Target, an EthD domain-containing protein from Actinomycetes: MAESLLLAWASPASQESLAEFDTWYDEVHIPELRAAIPSISRVQRFQLVDPANGPTGRYLAVYEMDDADVAAAAAALGGGVKSGRIRMTAAMDTAITPPVTQWYQAHQA

Starting design, a 76-residue minibinder: SEREREIREKLRQGEEFMRFLRESARRAEGQPPAAARELLRQAAELERLARAVRAGNLEDFELFKELLEDRMARYI

Backbone model:
Amino acid sequence: MAESLLLAWASPASQESLAEFDTWYDEVHIPELRAAIPSISRVQRFQLVDPANGPTGRYLAVYEMDDADVAAAAAALGGGVKSGRIRMTAAMDTAITPPVTQWYQAHQA
Amino acid sequence: SEREREIREKLRQGEEFMRFLRESARRAEGQPPAAARELLRQAAELERLARAVRAGNLEDFELFKELLEDRMARYI
Repeated sequence: MAESLLLAWASPASQESLAEFDTWYDEVHIPELRAAIPSISRVQRFQLVDPANGPTGRYLAVYEMDDADVAAAAAALGGGVKSGRIRMTAAMDTAITPPVTQWYQAHQA
Repeated sequence: SEREREIREKLRQGEEFMRFLRESARRAEGQPPAAARELLRQAAELERLARAVRAGNLEDFELFKELLEDRMARYI
């Protein structure tokens, strides 16, 4: 059961880069994030769809975490970036729709 | 020393990140020109600081490190 989420918006640099971006994401990025944030229990990737116009070129990775300590997870991600353990790719759009991260905690009403 | 090793490692990370920025700008070719120029501006800013650090201006090392780490976090 997920206690928190990381929503990571990141899109390929172009249609031509899509395969490279997907390979990097699945084979490099997700493993590096899982190593940095052990509470990650499930990762699923989605494509943004405009109901009127169909699939877009924007993608979302949803990381489910079993730990509600969002601050600790965000600090671990930052540490991985600072140390070089979490790498980046030029196959990702850095210019027009750069990556965005959002952190969520399970909401109990 | 540990400090000399840290400086060399951050300079290496900076070179790698500057290559990333330049390759990203190249892939943005044919997009709005402002997007590619901003990536190249960031690379030039980091290169200027890296040169100062290599020349022995260690007061700039903390600025270089902070800028590098901040910018890397934007692209993950």

The site centered on the target's helical stretch from L77 to S83 and the loop running on through M88, A90, T94 and I96, with S17 and E20 nearby. The binder approached it with three helices. Its first helix laid F17 and F20 against the loop and offered polar contacts through K10, Q13 and R27, while its tail reached V81, K82 and M88. All structures and binding effects described here were predicted by computation, and none is an experimental finding.

## Variant 1

Through Q31R+L39H+E69D+A73M, the binder's predicted affinity rose. R31 kept the old glutamine's contact with the target's I96, and added a salt bridge to D93 and a hydrogen bond to the A13 backbone. H39 hydrogen-bonded to the target's T94, which leucine had only grazed, and M73 lay against G78 and V81, where alanine had fallen short. D69 still met the target's K82, though the binder's S24 lost T94. No single replacement could be credited, and all four were carried forward as the running best.

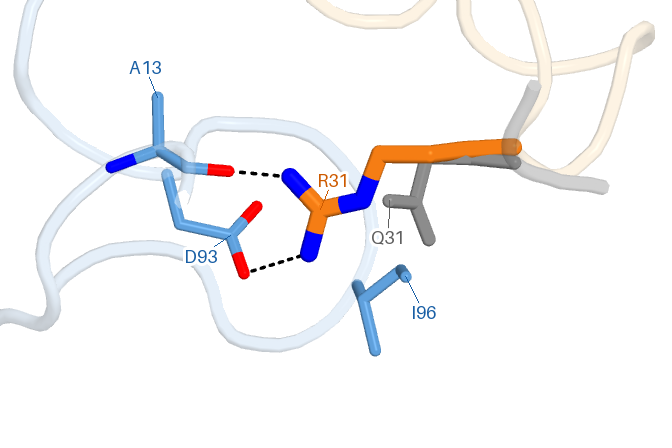
Q31R beside the target's A13, D93 and I96, with the old side chain gray, the new one orange and target residues blue. Dashes in these pictures mark polar contacts in a single prediction; the text counts only contacts that most of the models share.

## Variant 2

In silico, the F20Y+R31A+Y75Q variant's affinity declined steeply relative to the running best. It could not be placed reliably on the target, so its contacts were unknown. The replacements added a hydroxyl to the ring that had rested on the target's M88, T89, A90 and T94, removed the charge facing D93, and took another ring away from T94. Any of these might have mattered.

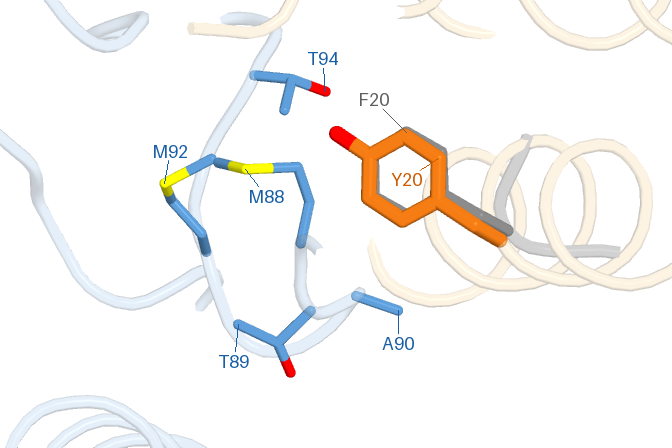
F20Y with the target's M88, T89, A90, M92 and T94.

## Variant 3

The M73K variant was predicted to bind far less strongly than the running best. Lysine still touched the target's V81 but lost G78, and it brought a positive charge close to the target's K82. The binder's I76 gained L77, which did not compensate. Charge repulsion and poorer nonpolar packing were the likely causes, and methionine stayed.

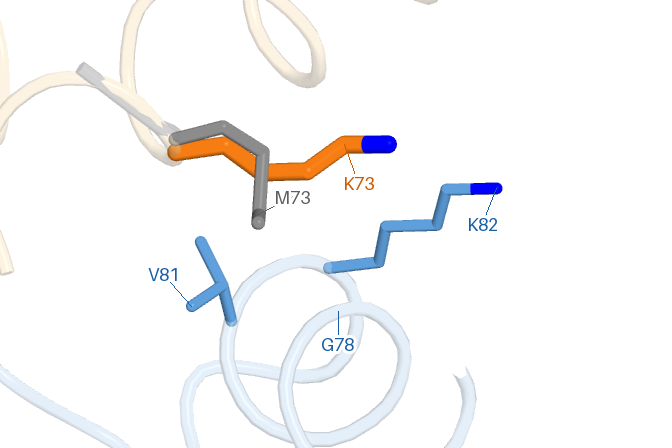
M73K with the target's G78, V81 and K82.

## Variant 4

Introducing Q13V increased the binder's computed affinity. Glutamine had hydrogen-bonded to the target backbone at K82 and S83, whereas valine rested against G84. Elsewhere, the binder's M72 and M73 gained K82 and I76 gained L77, while R27 lost hydrogen bonds to S17 and A90, and A35 lost A95.

Glycine has no side chain, so it leaves room for a compact nonpolar neighbor. That fit, with closer packing of the binder's tail, may have outweighed the lost hydrogen bonds. This variant became the running best.

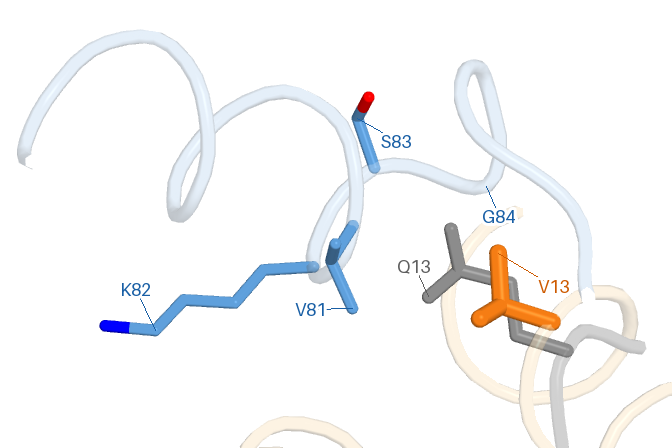
Q13V with the target's V81, K82, S83 and G84.

## Variant 5

In the M18Q+S24A+H39K+M72R variant, predicted recognition of the target was much poorer. Positions 18 and 24 had little or no target contact before or after, and K39 kept histidine's hydrogen bond to the target's T94. R72 hydrogen-bonded to the target backbone at V81 and I86 and still touched M88. However, positions 72 and 73 both lost K82, and the binder's F20 lost T94. The new hydrogen bonds may not have repaid that lost packing, and the variant was dropped.

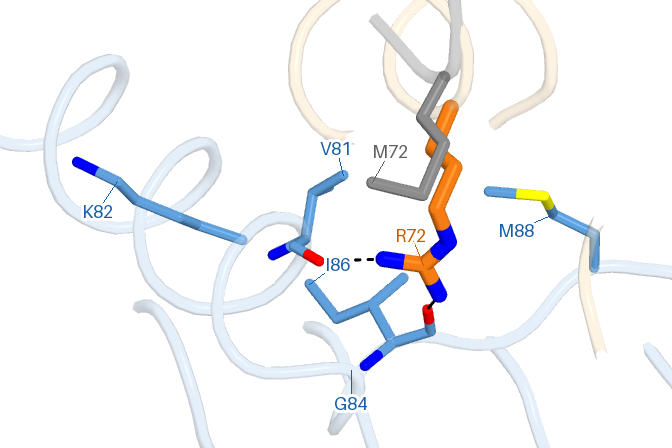
M72R with the target's V81, K82, G84, I86 and M88.

## Variant 6

With R31L+H39Y+M73Q+I76P, the binder's modelled affinity fell sharply, and no dependable bound structure emerged. R31 had by now been only brushing the target, but H39 had hydrogen-bonded to its T94, and M73 and I76 had together covered L77, G78, V81 and K82. A polar glutamine and a rigid proline might have suited that patch poorly, though the cause could not be isolated.

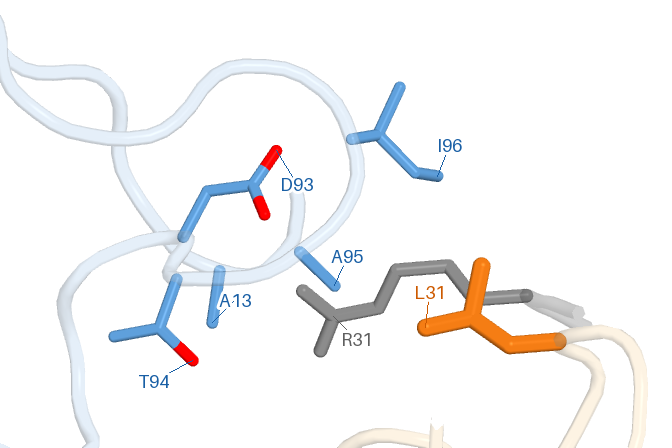
R31L, laid onto the earlier design's pose, with the target's A13, D93, T94, A95 and I96.

## Variant 7

The computed affinity of G30R+R31Q+M72R+M73G dropped far below that of the running best. R30 reached the target's A13, S14 and D93, forming a salt bridge with the last, and Q31 hydrogen-bonded to T94. R72 again traded the target's K82 for backbone hydrogen bonds. Meanwhile G73 scarcely reached V81, and the binder's V13 lost G84. The added polar contacts apparently could not make up for the packing removed.

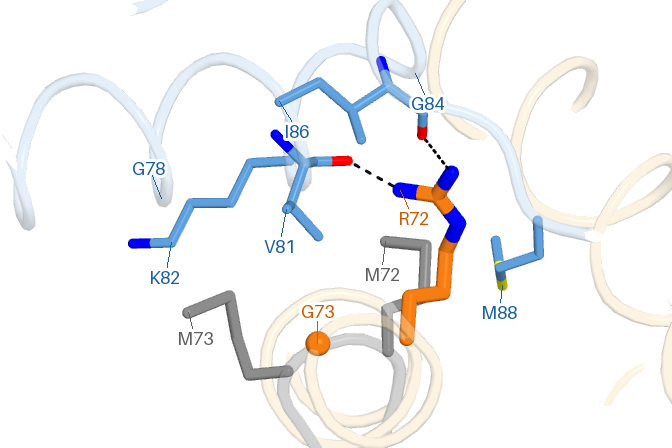
M72R and M73G with the target's G78, V81, K82, G84, I86 and M88.

## Variant 8

The F61Y variant seemed, by prediction, to bind about as strongly as the running best. Neither ring at this position in the third helix made lasting contact with the target, so the added hydroxyl presumably had little to affect. F61 was retained.

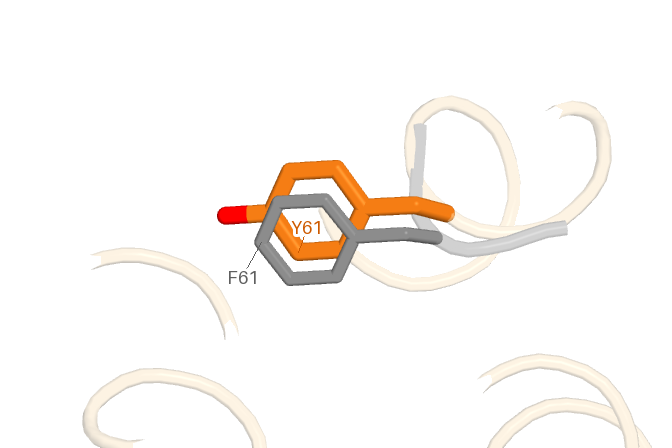
F61Y, with no target residue close enough to be drawn.

## Variant 9

Introducing E23R+P32D+M72P greatly decreased predicted affinity and left the binding arrangement uncertain. The original residues had touched the target at A90, at I96, and at K82 and M88, respectively. Proline lacks the backbone NH that a helix needs, so P72 may have distorted the third helix as well as removing methionine's contacts. The two charge changes could also have contributed.

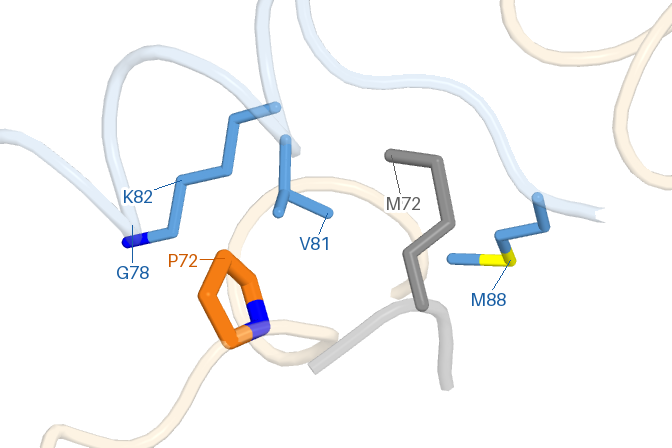
M72P, laid onto the earlier design's pose, with the target's G78, V81, K82 and M88.

## Variant 10

In the E15A variant, modelled recognition of the target was intact. Although position 15 lay on the first helix, neither glutamate nor alanine engaged the target steadily, which probably explained the tolerance. The running best stayed as it was.

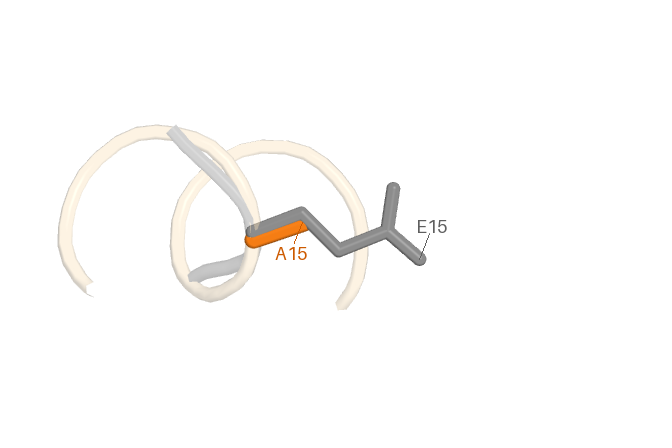
E15A, with no target residue near enough to appear.

## Variant 11

Through K10R+F20L+R31T+A35S, the binder's expected affinity fell a long way. R10 preserved the hydrogen bond to the target's K82 backbone, and positions 31 and 35 had little contact to lose. L20 still met the target's M88, T89 and A90 but no longer T94, and the binder's F17 lost M88. The loss of aromatic packing along this loop was a plausible cause, though not an isolated one.

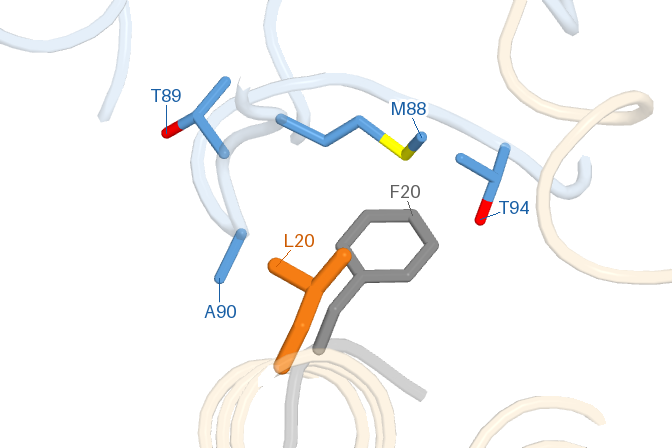
F20L with the target's M88, T89, A90 and T94.

## Variant 12

In silico, affinity declined markedly for V13Q+R31M+M73T+I76M. Q13 recovered its backbone hydrogen bonds in place of the contact with the target's G84, and M31 gained A95. T73 lost the target's G78, M76 only skimmed the surface where isoleucine had held L77 and V81, and the binder's M72 lost K82. Reversing the earlier Q13V gain and loosening the tail could both have contributed.

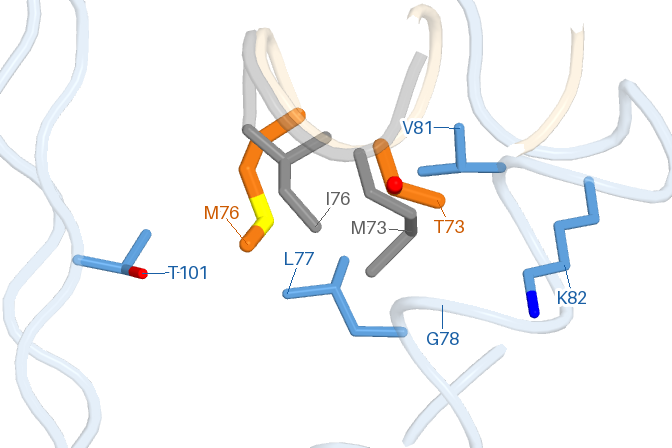
I76M and M73T with the target's L77, G78, V81, K82 and T101.

## Variant 13

The R27S+E29L+M73V+Y75R variant appeared in the model to bind much less strongly than the running best, and it had no trustworthy placement. Serine could not supply R27's salt bridge to the target's E20. Valine shortened the side chain that had spanned G78, V81 and K82, and arginine replaced the ring on M88 and T94. E29 had been marginal to the interface. Which change mattered most remained open.

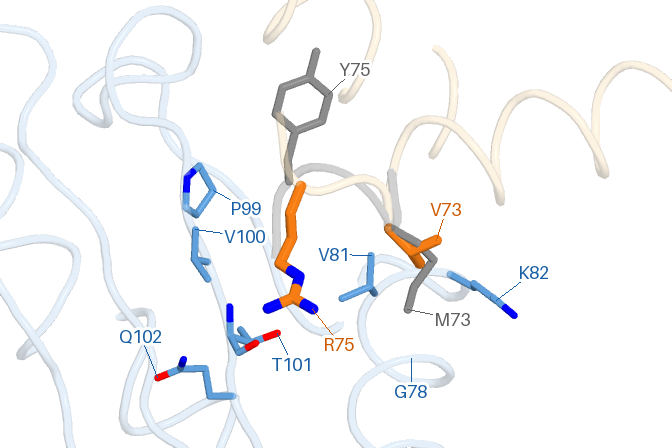
Y75R and M73V, laid onto the earlier design's pose, with the target's G78, V81, K82 and P99 to Q102.

## Variant 14

Introducing V13T+P32Y+D69Q substantially decreased computed affinity. Threonine, similar to valine in shape but polar, made only faint contact with the target's G84. Y32 added A95 to proline's contact with I96, and Q69 still touched K82, though without a negative charge. The binder's A35 and I76 gained contacts, but M72 and M73 both lost the target's K82. Weaker packing around K82 and G84 may have been responsible.

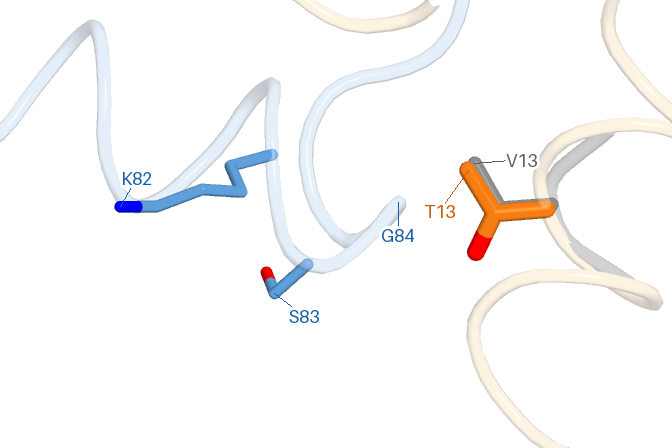
V13T with the target's K82, S83 and G84.

## Variant 15

In the P32A+D60L+R71Q variant, predicted recognition of the target was better. A32 only grazed the target's I96, where proline had packed, and positions 60 and 71 had no steady target contact before or after. The binder's R27 regained its hydrogen bond to the target's S17, and A35 regained A95. The replaced residues' own contacts did not explain the gain, which may have come from a shift in the binder's shape. All three replacements entered the running best.

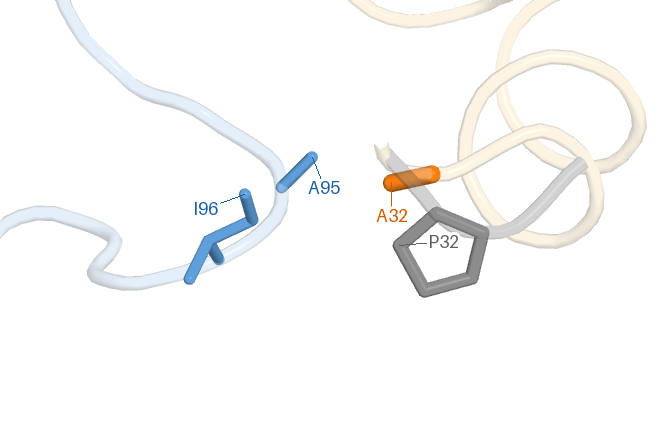
P32A with the target's A95 and I96.

## Variant 16

With F20I+S24Q+D69W, the binder's predicted affinity fell steeply. Q24 made new hydrogen bonds along the target's A90, M92 and T94, and W69 still lay against K82. But I20 lost T94, as leucine had, while the binder's K10 lost its hydrogen bond to K82 and R27 lost E20 and A90. The new contacts seemingly came at the expense of established ones, and the variant was set aside.

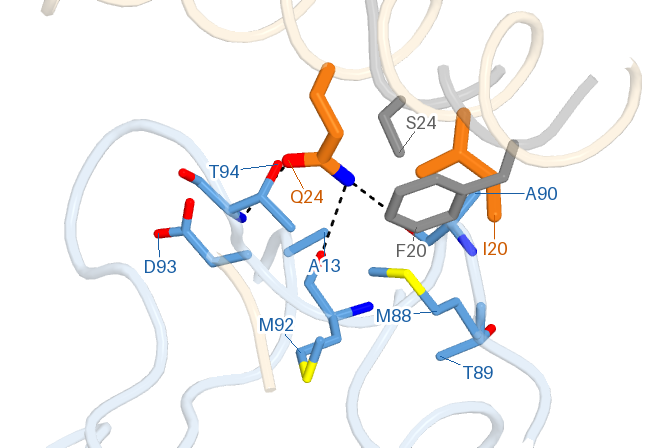
F20I and S24Q with the target's A13, M88, T89, A90, M92, D93 and T94.

## Variant 17

In silico, the D69E variant's affinity was on par with the running best. Both acidic side chains lay against the target's K82, suggesting that the difference in length mattered little. D69 was kept.

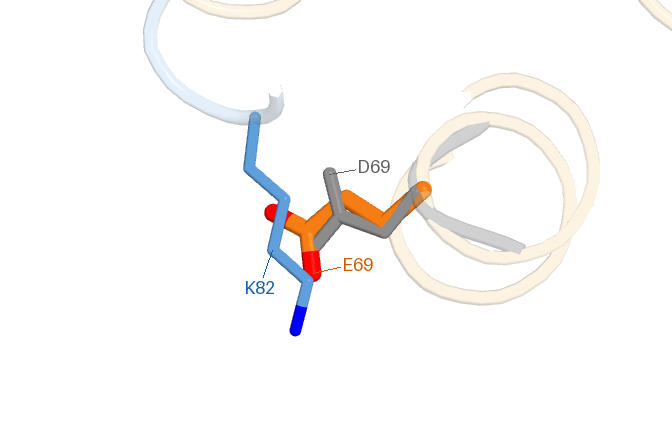
D69E with the target's K82.

## The overall best and the target's preferences

The best design was variant 15, carrying Q13V+Q31R+P32A+L39H+D60L+E69D+R71Q+A73M. It was predicted to bind far better than the starting design, with a confidently modelled interface.

Final design: SEREREIREKLRVGEEFMRFLRESARRAEGRAPAAAREHLRQAAELERLARAVRAGNLELFELFKELLDDQMMRYI

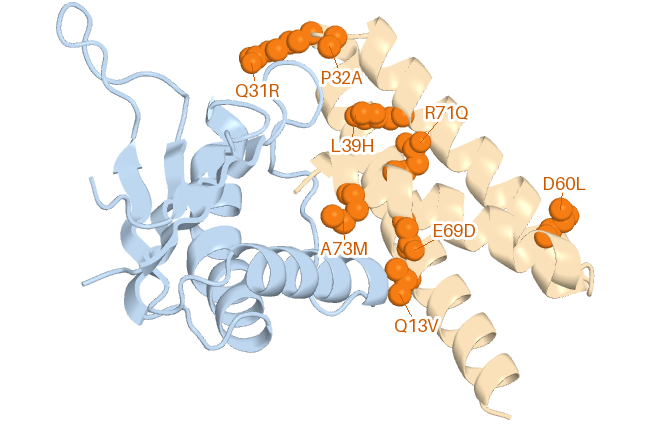
The whole final complex, with the target pale blue, the binder pale orange and side chains that differ from the start as orange spheres.

The predictions favored nonpolar packing on the target's L77 to G84 stretch. The clearest evidence came from single replacements: valine outperformed glutamine at binder position 13, facing G84, and methionine far outperformed lysine at 73, beside K82. The binder's M72 and I76 completed this patch, and either acidic residue served at 69.

Along the target's M88 to T94 loop, the predictions favored keeping the binder's aromatic F17, F20 and Y75. Polar support came from K10 to the target's K82 backbone, R27 to S17 and E20, and H39 to T94, while R31 rested on I96. These preferences were less certain, because the positions were changed only in combination or not at all. Binder positions 15 and 61, away from the interface, tolerated the replacements tried.

The main thing to avoid was a positive charge at binder position 73. Variants with arginine or proline at 72, an aliphatic residue at 20, or a shortened side chain at 73 also fared poorly in the predictions, always alongside other changes. Extra hydrogen bonds repeatedly failed to rescue variants that had given up close packing.